A binder for this site has to cover greasy side chains on an exposed helix while also satisfying the acidic residues and backbone groups around them. The target is a DUF2007 domain-containing protein from Pseudomonadota, and the binder is a nanobody.

Target sequence: MRTVYEASNSIEAHILQGFLMQEGIATQVVGAYLQGGMGELPAQGFVRLLVGEDDYERARAAIARWEAASPLP

Starting nanobody: QVQLQESGGGLVQPGGSLRLSCIASGRISSSYDMGWFRQVPGKERTFVSGISADGRTTYYVNSVKGRFTISRDRAKNTVYLQMNSLKPEDTAVYYCAAARRHVRGEYWGQGTQVTVSS

The predicted pose of the binder on its target:
């Protein structure tokens, strides 16, 4: 329903989806290009995580905790 | 640059256990999140479990939580997936994967077959 995070790769997206689901937040991953390296046009966007409107603020708070728990890149 | 090699798949009876291993070569040890995905023929790969680059945070889909445990040995550049209480629906090719947060690109192993016969 609403984009809560834009991931740079599908692995990042799915790990974060798993984290949000563990927090009880239903999350969809959109734009994962397992076949997406199709040659004619490069993928233009990021892999997006979507949540329902009612979950948006809770999801943003959870993502902030997820990012704080990881080492800096 | 990064190469991933899975092992440990096989045939097991329902309720049994297997341990998958994924050995990473190249310079991946300190900055890569890693995970396991699985794929049934004719379907897209789906996420199973992940572990943060520093090894402190683990993630599981609901269907495997409590049965599967992901861990990593940073000294050996190896990630493990301990699979207990296996069910026929766990039958799939399991792929190891690695990527850095905020960086485009991802690496995949060639897969290892897990078959849980009923």
């Amino acid at each position: 329903m609403r984009t809560v995070y834009e991931a740079s790769n599908s692995i990042e997206a799915h790990i974060l989806q798993g984290f949000l689901m563990q927090e009880g937040i239903a999350t969809q991953v959109v734009g994962a290009y397992l076949q997406g390296g199709m040659g004619e046009l490069p993928a233009q966007g990021f892999v997006r995580l979507l949540v329902g409107e009612d979950d948006y603020e809770r999801a943003r708070a959870a993502i902030a905790r997820w990012e704080a728990a990881s080492p800096l890149p | 640059q990064v190469q991933l090699q899975e092992s440990g798949g096989g045939l097991v009876q329902p309720g049994g256990s297997l341990r998958l291993s994924c050995i990473a070569s190249g310079r991946i040890s300190s900055s890569y999140d890693m995970g396991w995905f699985r794929q049934v023929p004719g379907k897209e790969r789906t996420f199973v479990s992940g572990i943060s680059a520093d090894g402190r945070t683990t993630y599981y889909v609901n269907s495997v939580k409590g049965r599967f445990t992901i861990s990593r040995d940073r000294a050996k550049n190896t990630v493990y997936l301990q699979m207990n209480s296996l069910k026929p629906e766990d039958t799939a090719v399991y792929y190891c994967a690695a990527a850095r947060r905020h960086v485009r690109g991802e690496y995949w192993g060639q897969g290892t077959q897990v078959t849980v016969s009923s």

Every structure and binding outcome here comes from computation, not measurement. Each trial makes one or more swaps in the template, the best design so far.

The first trial puts asparagine in place of Val103, a CDR3 residue whose backbone hydrogen-bonds to the target's Asn9. Predicted affinity is about the same, and the template stands. The bond survives, probably because it does not involve the swapped side chain.

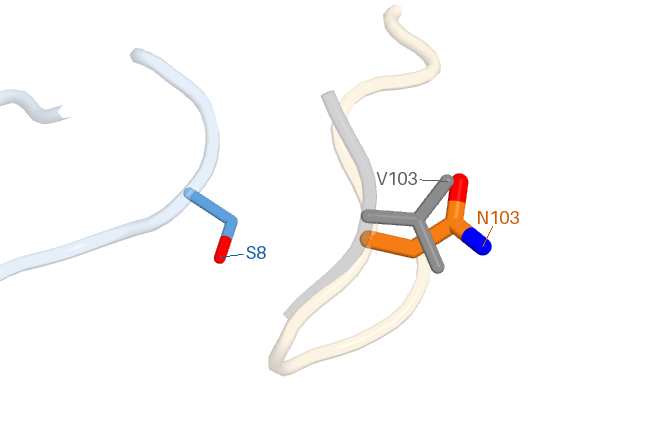
Asparagine in place of Val103 near target Ser8, with the old side chain gray, the new one orange and the target blue. Dashes in these pictures mark polar contacts in a single prediction; a bond that most other predictions lack is treated as absent in the text.

Next come glycines in place of Arg101, which contacts target Trp66 and Ser70, and Arg104, which hydrogen-bonds to the backbone of target Gly45. Computed binding goes down. No reliable pose emerges, so lost side-chain contacts and a floppier loop are only possible explanations.

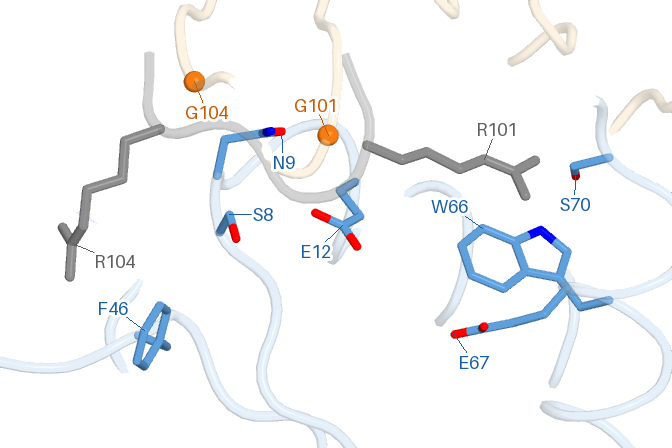
Glycines in place of Arg101 and Arg104, laid onto the earlier pose near target Asn9, Trp66 and Ser70.

In CDR2, histidine goes in place of Tyr59, which rests against target Ile15, Phe19 and Trp66 and hydrogen-bonds to that tryptophan. The variant is predicted to bind more tightly and becomes the template. The pose shifts, and His59 hydrogen-bonds to target Gln17 and lies against Gly18. The smaller polar ring may suit this stretch of helix.

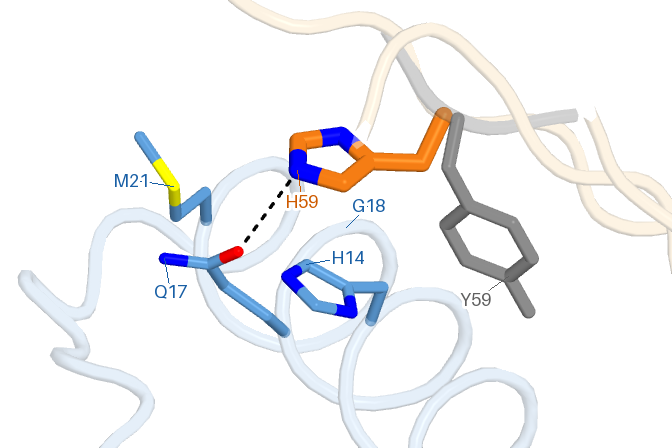
Histidine in place of Tyr59 near target Gln17 and Gly18, with the old binder laid onto the new pose.

Lysine in place of Glu106 reverses the charge of a CDR3 residue that touches target Asn9 and Ile11 and hydrogen-bonds to Ser10, including its backbone. Predicted affinity falls sharply, and the pose becomes uncertain. Target Ser10 begins a helix, where exposed backbone NH groups would likely disfavor a positive charge.

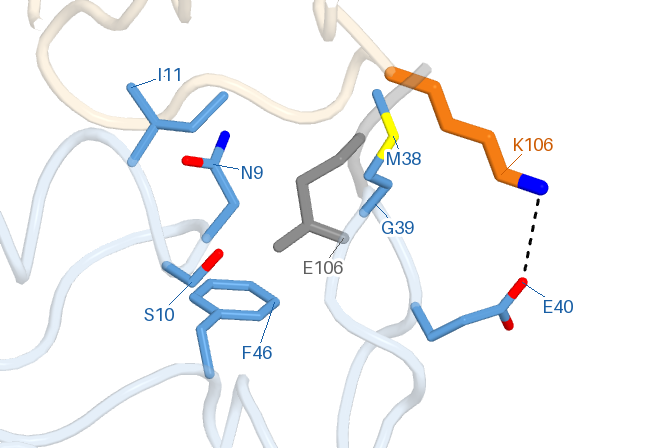
Lysine in place of Glu106, near target Asn9, Ser10 and Ile11.

A broader trial puts aspartates in place of Arg101 and His102, glycine in place of Val103 and tyrosine in place of Arg104. The old stretch contacts target Ser8, Asn9, Glu12, Leu41, Trp66 and Ser70. This is expected to be a far weaker binder. There is no dependable pose to inspect, though the new acids may repel target Glu12.

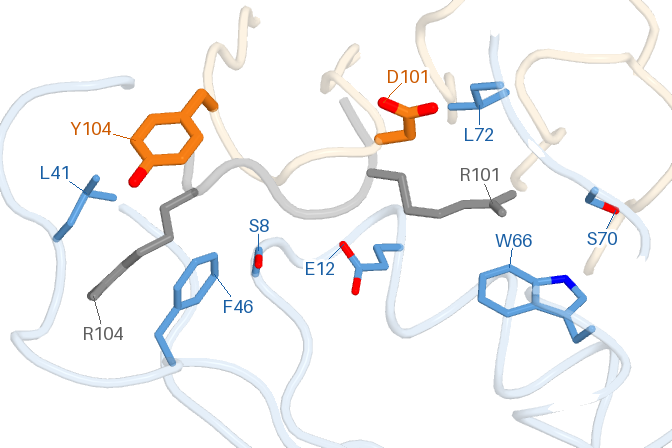
Aspartate in place of Arg101 and tyrosine in place of Arg104, laid onto the earlier pose near target Glu12, Leu41 and Trp66.

The next trial pairs asparagine in place of Asp33, which touches target Ile15, with tyrosine in place of Ala99, which touches target Asn9 and Ile11. Computed binding goes down steeply. Tyr99 meets target Ile11, Glu12 and Ile15, but the pose shifts, Asn33 leaves Ile15, and the binder's His59 loses its hydrogen bond. Crowding by tyrosine is plausible, although neither swap is tested alone.

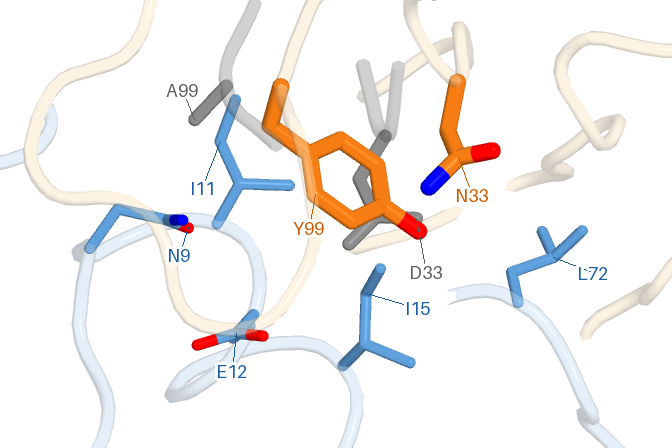
Tyrosine in place of Ala99 and asparagine in place of Asp33, near target Ile11, Glu12 and Ile15.

Phenylalanine in place of Ser52 enlarges a CDR2 residue that only grazes target Ile15. The design is predicted to bind more weakly. The ring reaches target Ile15 and Trp66, but the bond from binder His59 to target Gln17 disappears. The added bulk seems to cost its neighbors more than it gains.

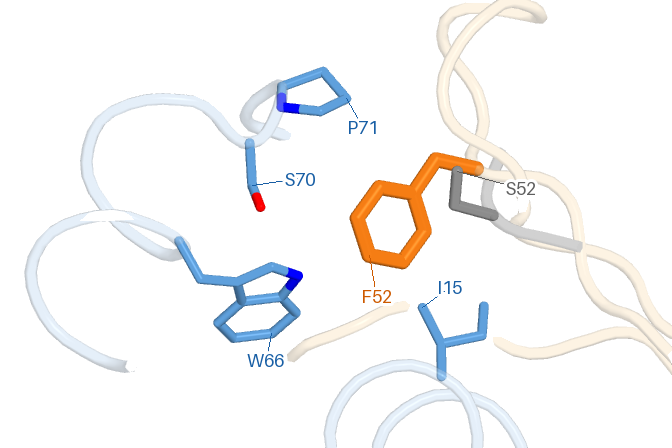
Phenylalanine in place of Ser52, near target Ile15 and Trp66.

Threonine now goes in place of Gly50, which brushes target Ile15, and glycine in place of His102, whose backbone bonds to target Ser8 and Glu12. Predicted affinity rises, and both swaps enter the template. Thr50 sits against target Ile11 and Ile15, Gly102 keeps the backbone bonds, and binder Arg101 gains a salt bridge to target Glu12. Filling a gap, relaxing the loop or both could be responsible.

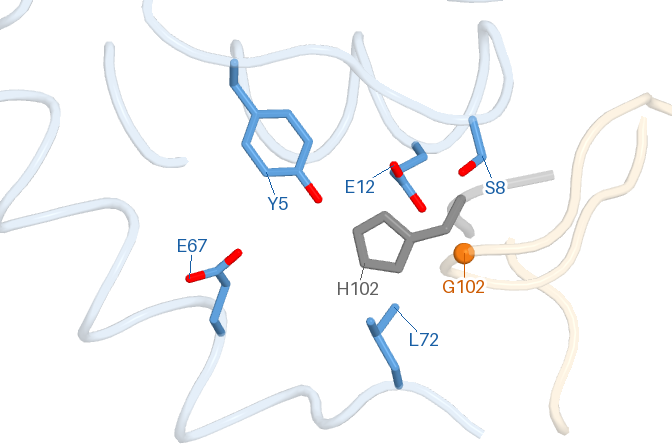
Glycine in place of His102, near target Ser8 and Glu12.

Another trial combines isoleucine in place of Ser52, glutamate in place of Thr58, lysine in place of Arg101 and asparagine in place of Arg104. The first two lightly touch target Ile15 and Gln22, respectively. Arg101 spans target Glu12, Trp66, Ser70 and Leu72, while Arg104 meets target Ser8. The result is expected to be a much weaker binder. Lys101 keeps target Trp66 and Ser70 but lacks the salt bridge, suggesting that positive charge alone cannot replace arginine, though the other swaps may share the blame.

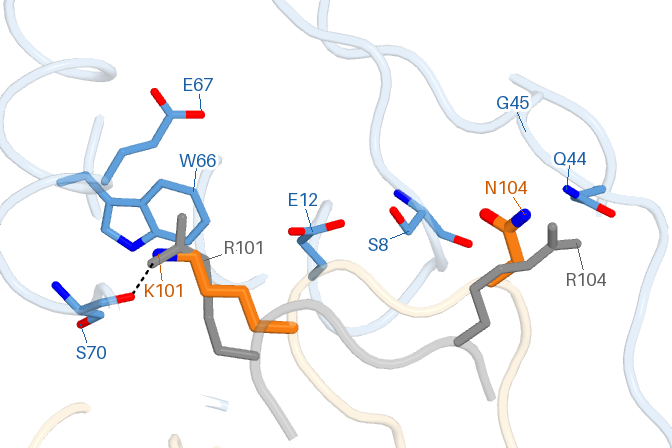
Lysine in place of Arg101 and asparagine in place of Arg104, near target Ser8, Glu12 and Trp66.

Arginine in place of Gly105 adds a side chain where the binder skims target Ser8 and Asn9. Computed binding holds about level, so the swap is not kept. Arg105 forms a salt bridge with target Glu40, perhaps offset by binder Thr50 losing contact with target Ile11.

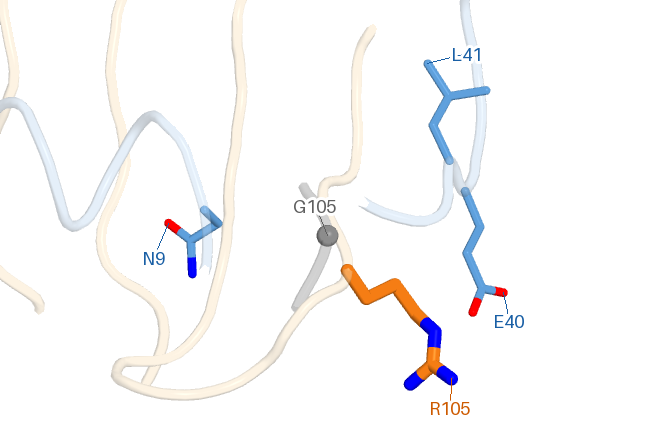
Arginine in place of Gly105, near target Asn9 and Glu40.

Arginine in place of Gly105 is then tried alongside tyrosine in place of Met34, serine in place of Thr57 and glycine in place of Ala99. Ala99 lies against target Asn9 and Ile11, while the other three hardly reach the target. This variant is predicted to bind more tightly, and all four swaps are carried forward. Arg105 again pairs with target Glu40, and the other new residues make little or no contact. Binder Arg101 loses its salt bridge to target Glu12 but bonds to the backbone of Glu67. The gain may reflect a subtle resettling, and no single swap can claim it.

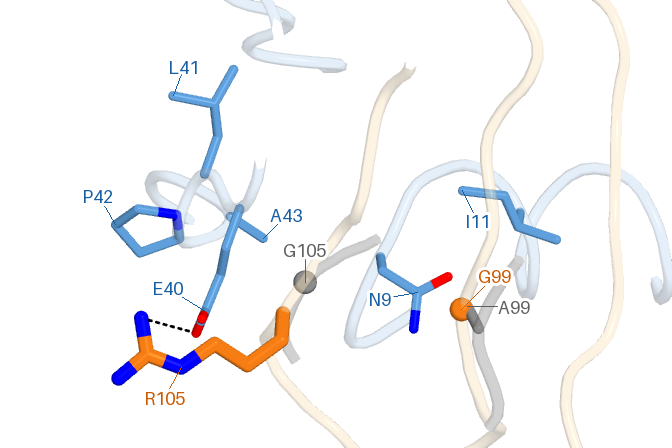
Arginine in place of Gly105 and glycine in place of Ala99, near target Asn9, Ile11 and Glu40.

Serine in place of Glu106 shortens a residue that now bonds to target Ser10 and Leu41 and touches Asn9, Ile11 and Ala43. Predicted affinity is essentially unchanged, and the template keeps glutamate. Ser106 makes only faint contacts, so those bonds appear dispensable. Lysine's earlier penalty more likely came from its own charge or length.

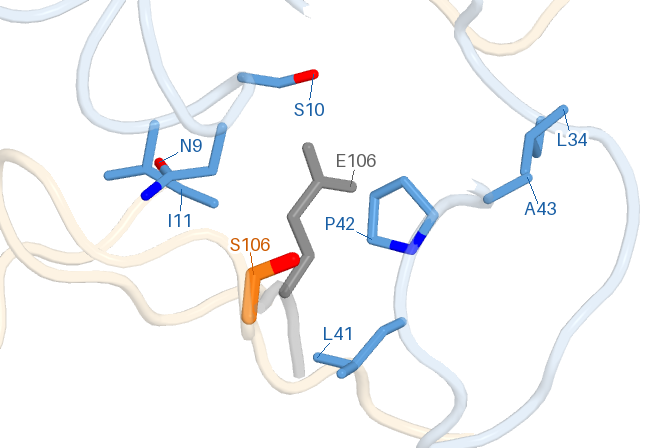
Serine in place of Glu106, near target Ser10, Ile11 and Leu41.

Next are serine in place of Arg101 and glycine in place of Arg105, whose salt-bridge partners on the target are Glu67 and Glu40, respectively. Computed binding goes down. Ser101 hydrogen-bonds to target Glu12 and Gly105 to the backbone of target Ser8, but both bridges are gone. Since arginine at 105 made little difference alone, losing Arg101's broad contacts may matter more.

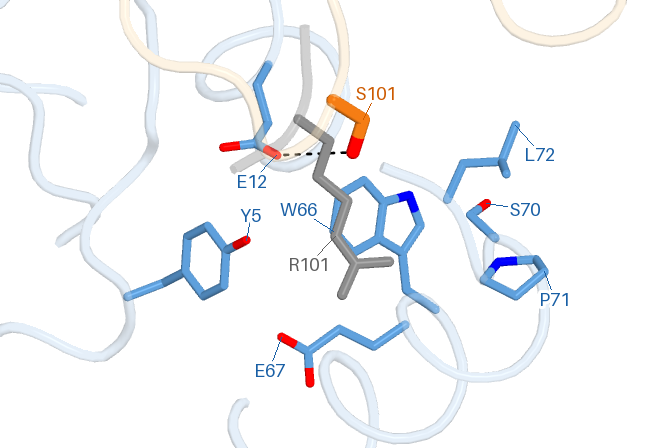
Serine in place of Arg101, near target Glu12, Trp66 and Glu67.

Tyrosine in place of His59 and glycine in place of Arg105 restore two starting residues. The histidine contacts target Gln17 and Gly18, and the arginine target Glu40. Predicted affinity falls. Tyr59 leans on target Gly18 and Met21 without bonding to Gln17, which fits the earlier preference for histidine, although the lost salt bridge may also count.

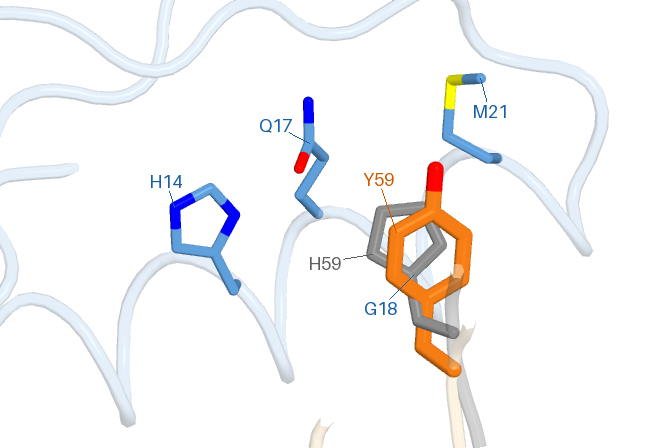
Tyrosine in place of His59, near target Gln17, Gly18 and Met21.

Glutamine goes in place of Gly99, which scarcely contacts target Asn9 and Ile11. The variant is predicted to bind far more weakly. Gln99 presses on both and on target Glu12, while binder Arg100, Arg101 and Gly102 each lose a hydrogen bond. A large side chain here probably pries CDR3 out of position.

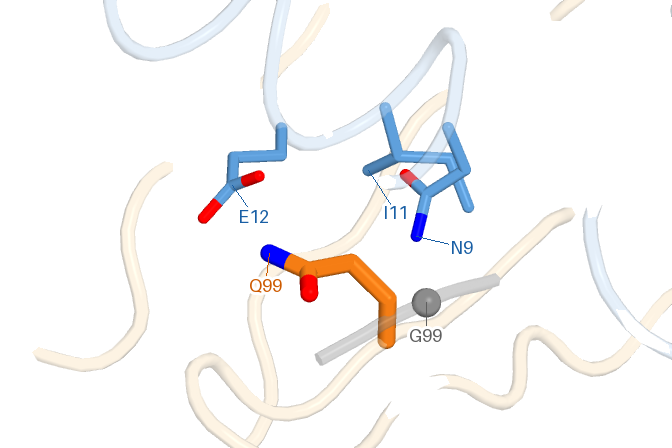
Glutamine in place of Gly99, near target Asn9, Ile11 and Glu12.

Tryptophan in place of Tyr34 and glutamate in place of Ser52 alter residues that just brush target Ile11 and Ile15, respectively. This is expected to be a weaker binder. Trp34 stays peripheral, while Glu52 settles against target Ile15 and binder His59 loses target Gln17. The echo of the phenylalanine trial points tentatively to bulk at position 52.

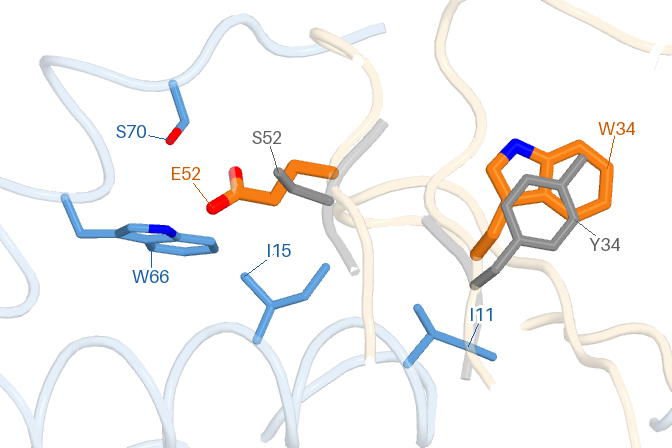
Glutamate in place of Ser52 and tryptophan in place of Tyr34, near target Ile11 and Ile15.

Tryptophan in place of Tyr107 enlarges a ring lying against target Glu40. Computed binding stays about the same, and the template is retained. Trp107 keeps that contact, so either ring seems to serve.

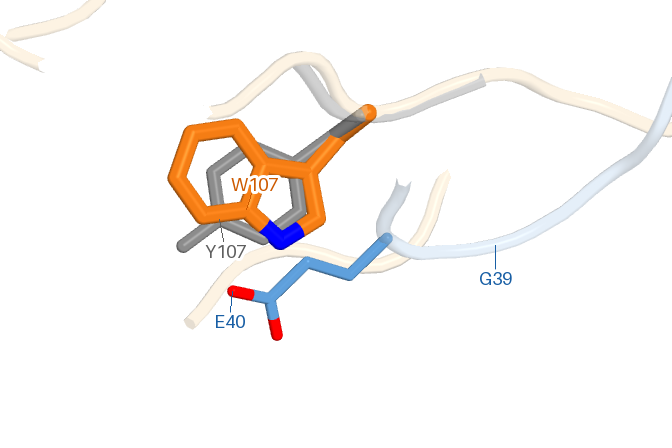
Tryptophan in place of Tyr107, near target Gly39 and Glu40.

The best design overall carries Tyr34, Thr50, Ser57, His59, Gly99, Gly102 and Arg105. Its interface is modelled with confidence, and it is predicted to bind far more tightly than the start.

Final nanobody: QVQLQESGGGLVQPGGSLRLSCIASGRISSSYDYGWFRQVPGKERTFVSTISADGRSTHYVNSVKGRFTISRDRAKNTVYLQMNSLKPEDTAVYYCAAGRRGVRREYWGQGTQVTVSS

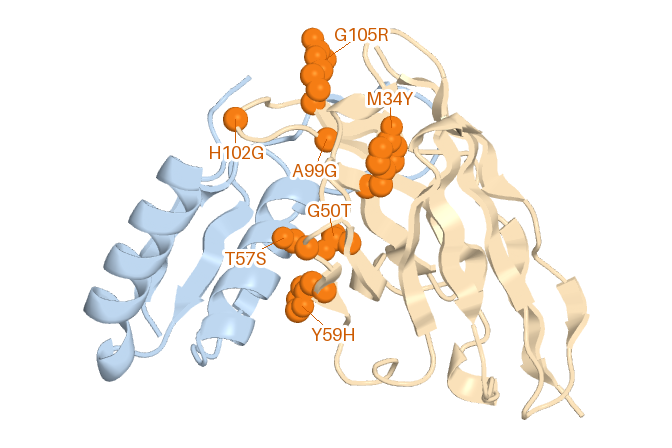
The final complex, with the target pale blue, the binder pale orange and side chains that differ from the start as orange spheres.

The predictions favor a binder that fits closely over the target helix from Ile11 to Gly18. The binder's Asp33, Phe37, Phe47, Thr50 and Ala97 cover it, and histidine at 59 supplies a hydrogen bond to target Gln17. In CDR3, the backbone at 100, 102 and 103 holds target Asn9 and Glu12, while arginine at 101 reaches across target Glu12, Trp66 and Glu67. Arginine at 105 complements target Glu40, though it brings no predicted gain alone. Binder position 106 accepts glutamate or serine, and 107 tyrosine or tryptophan. The predictions argue for keeping 52 and 99 small, and against lysine at 106 or combinations that remove Arg101.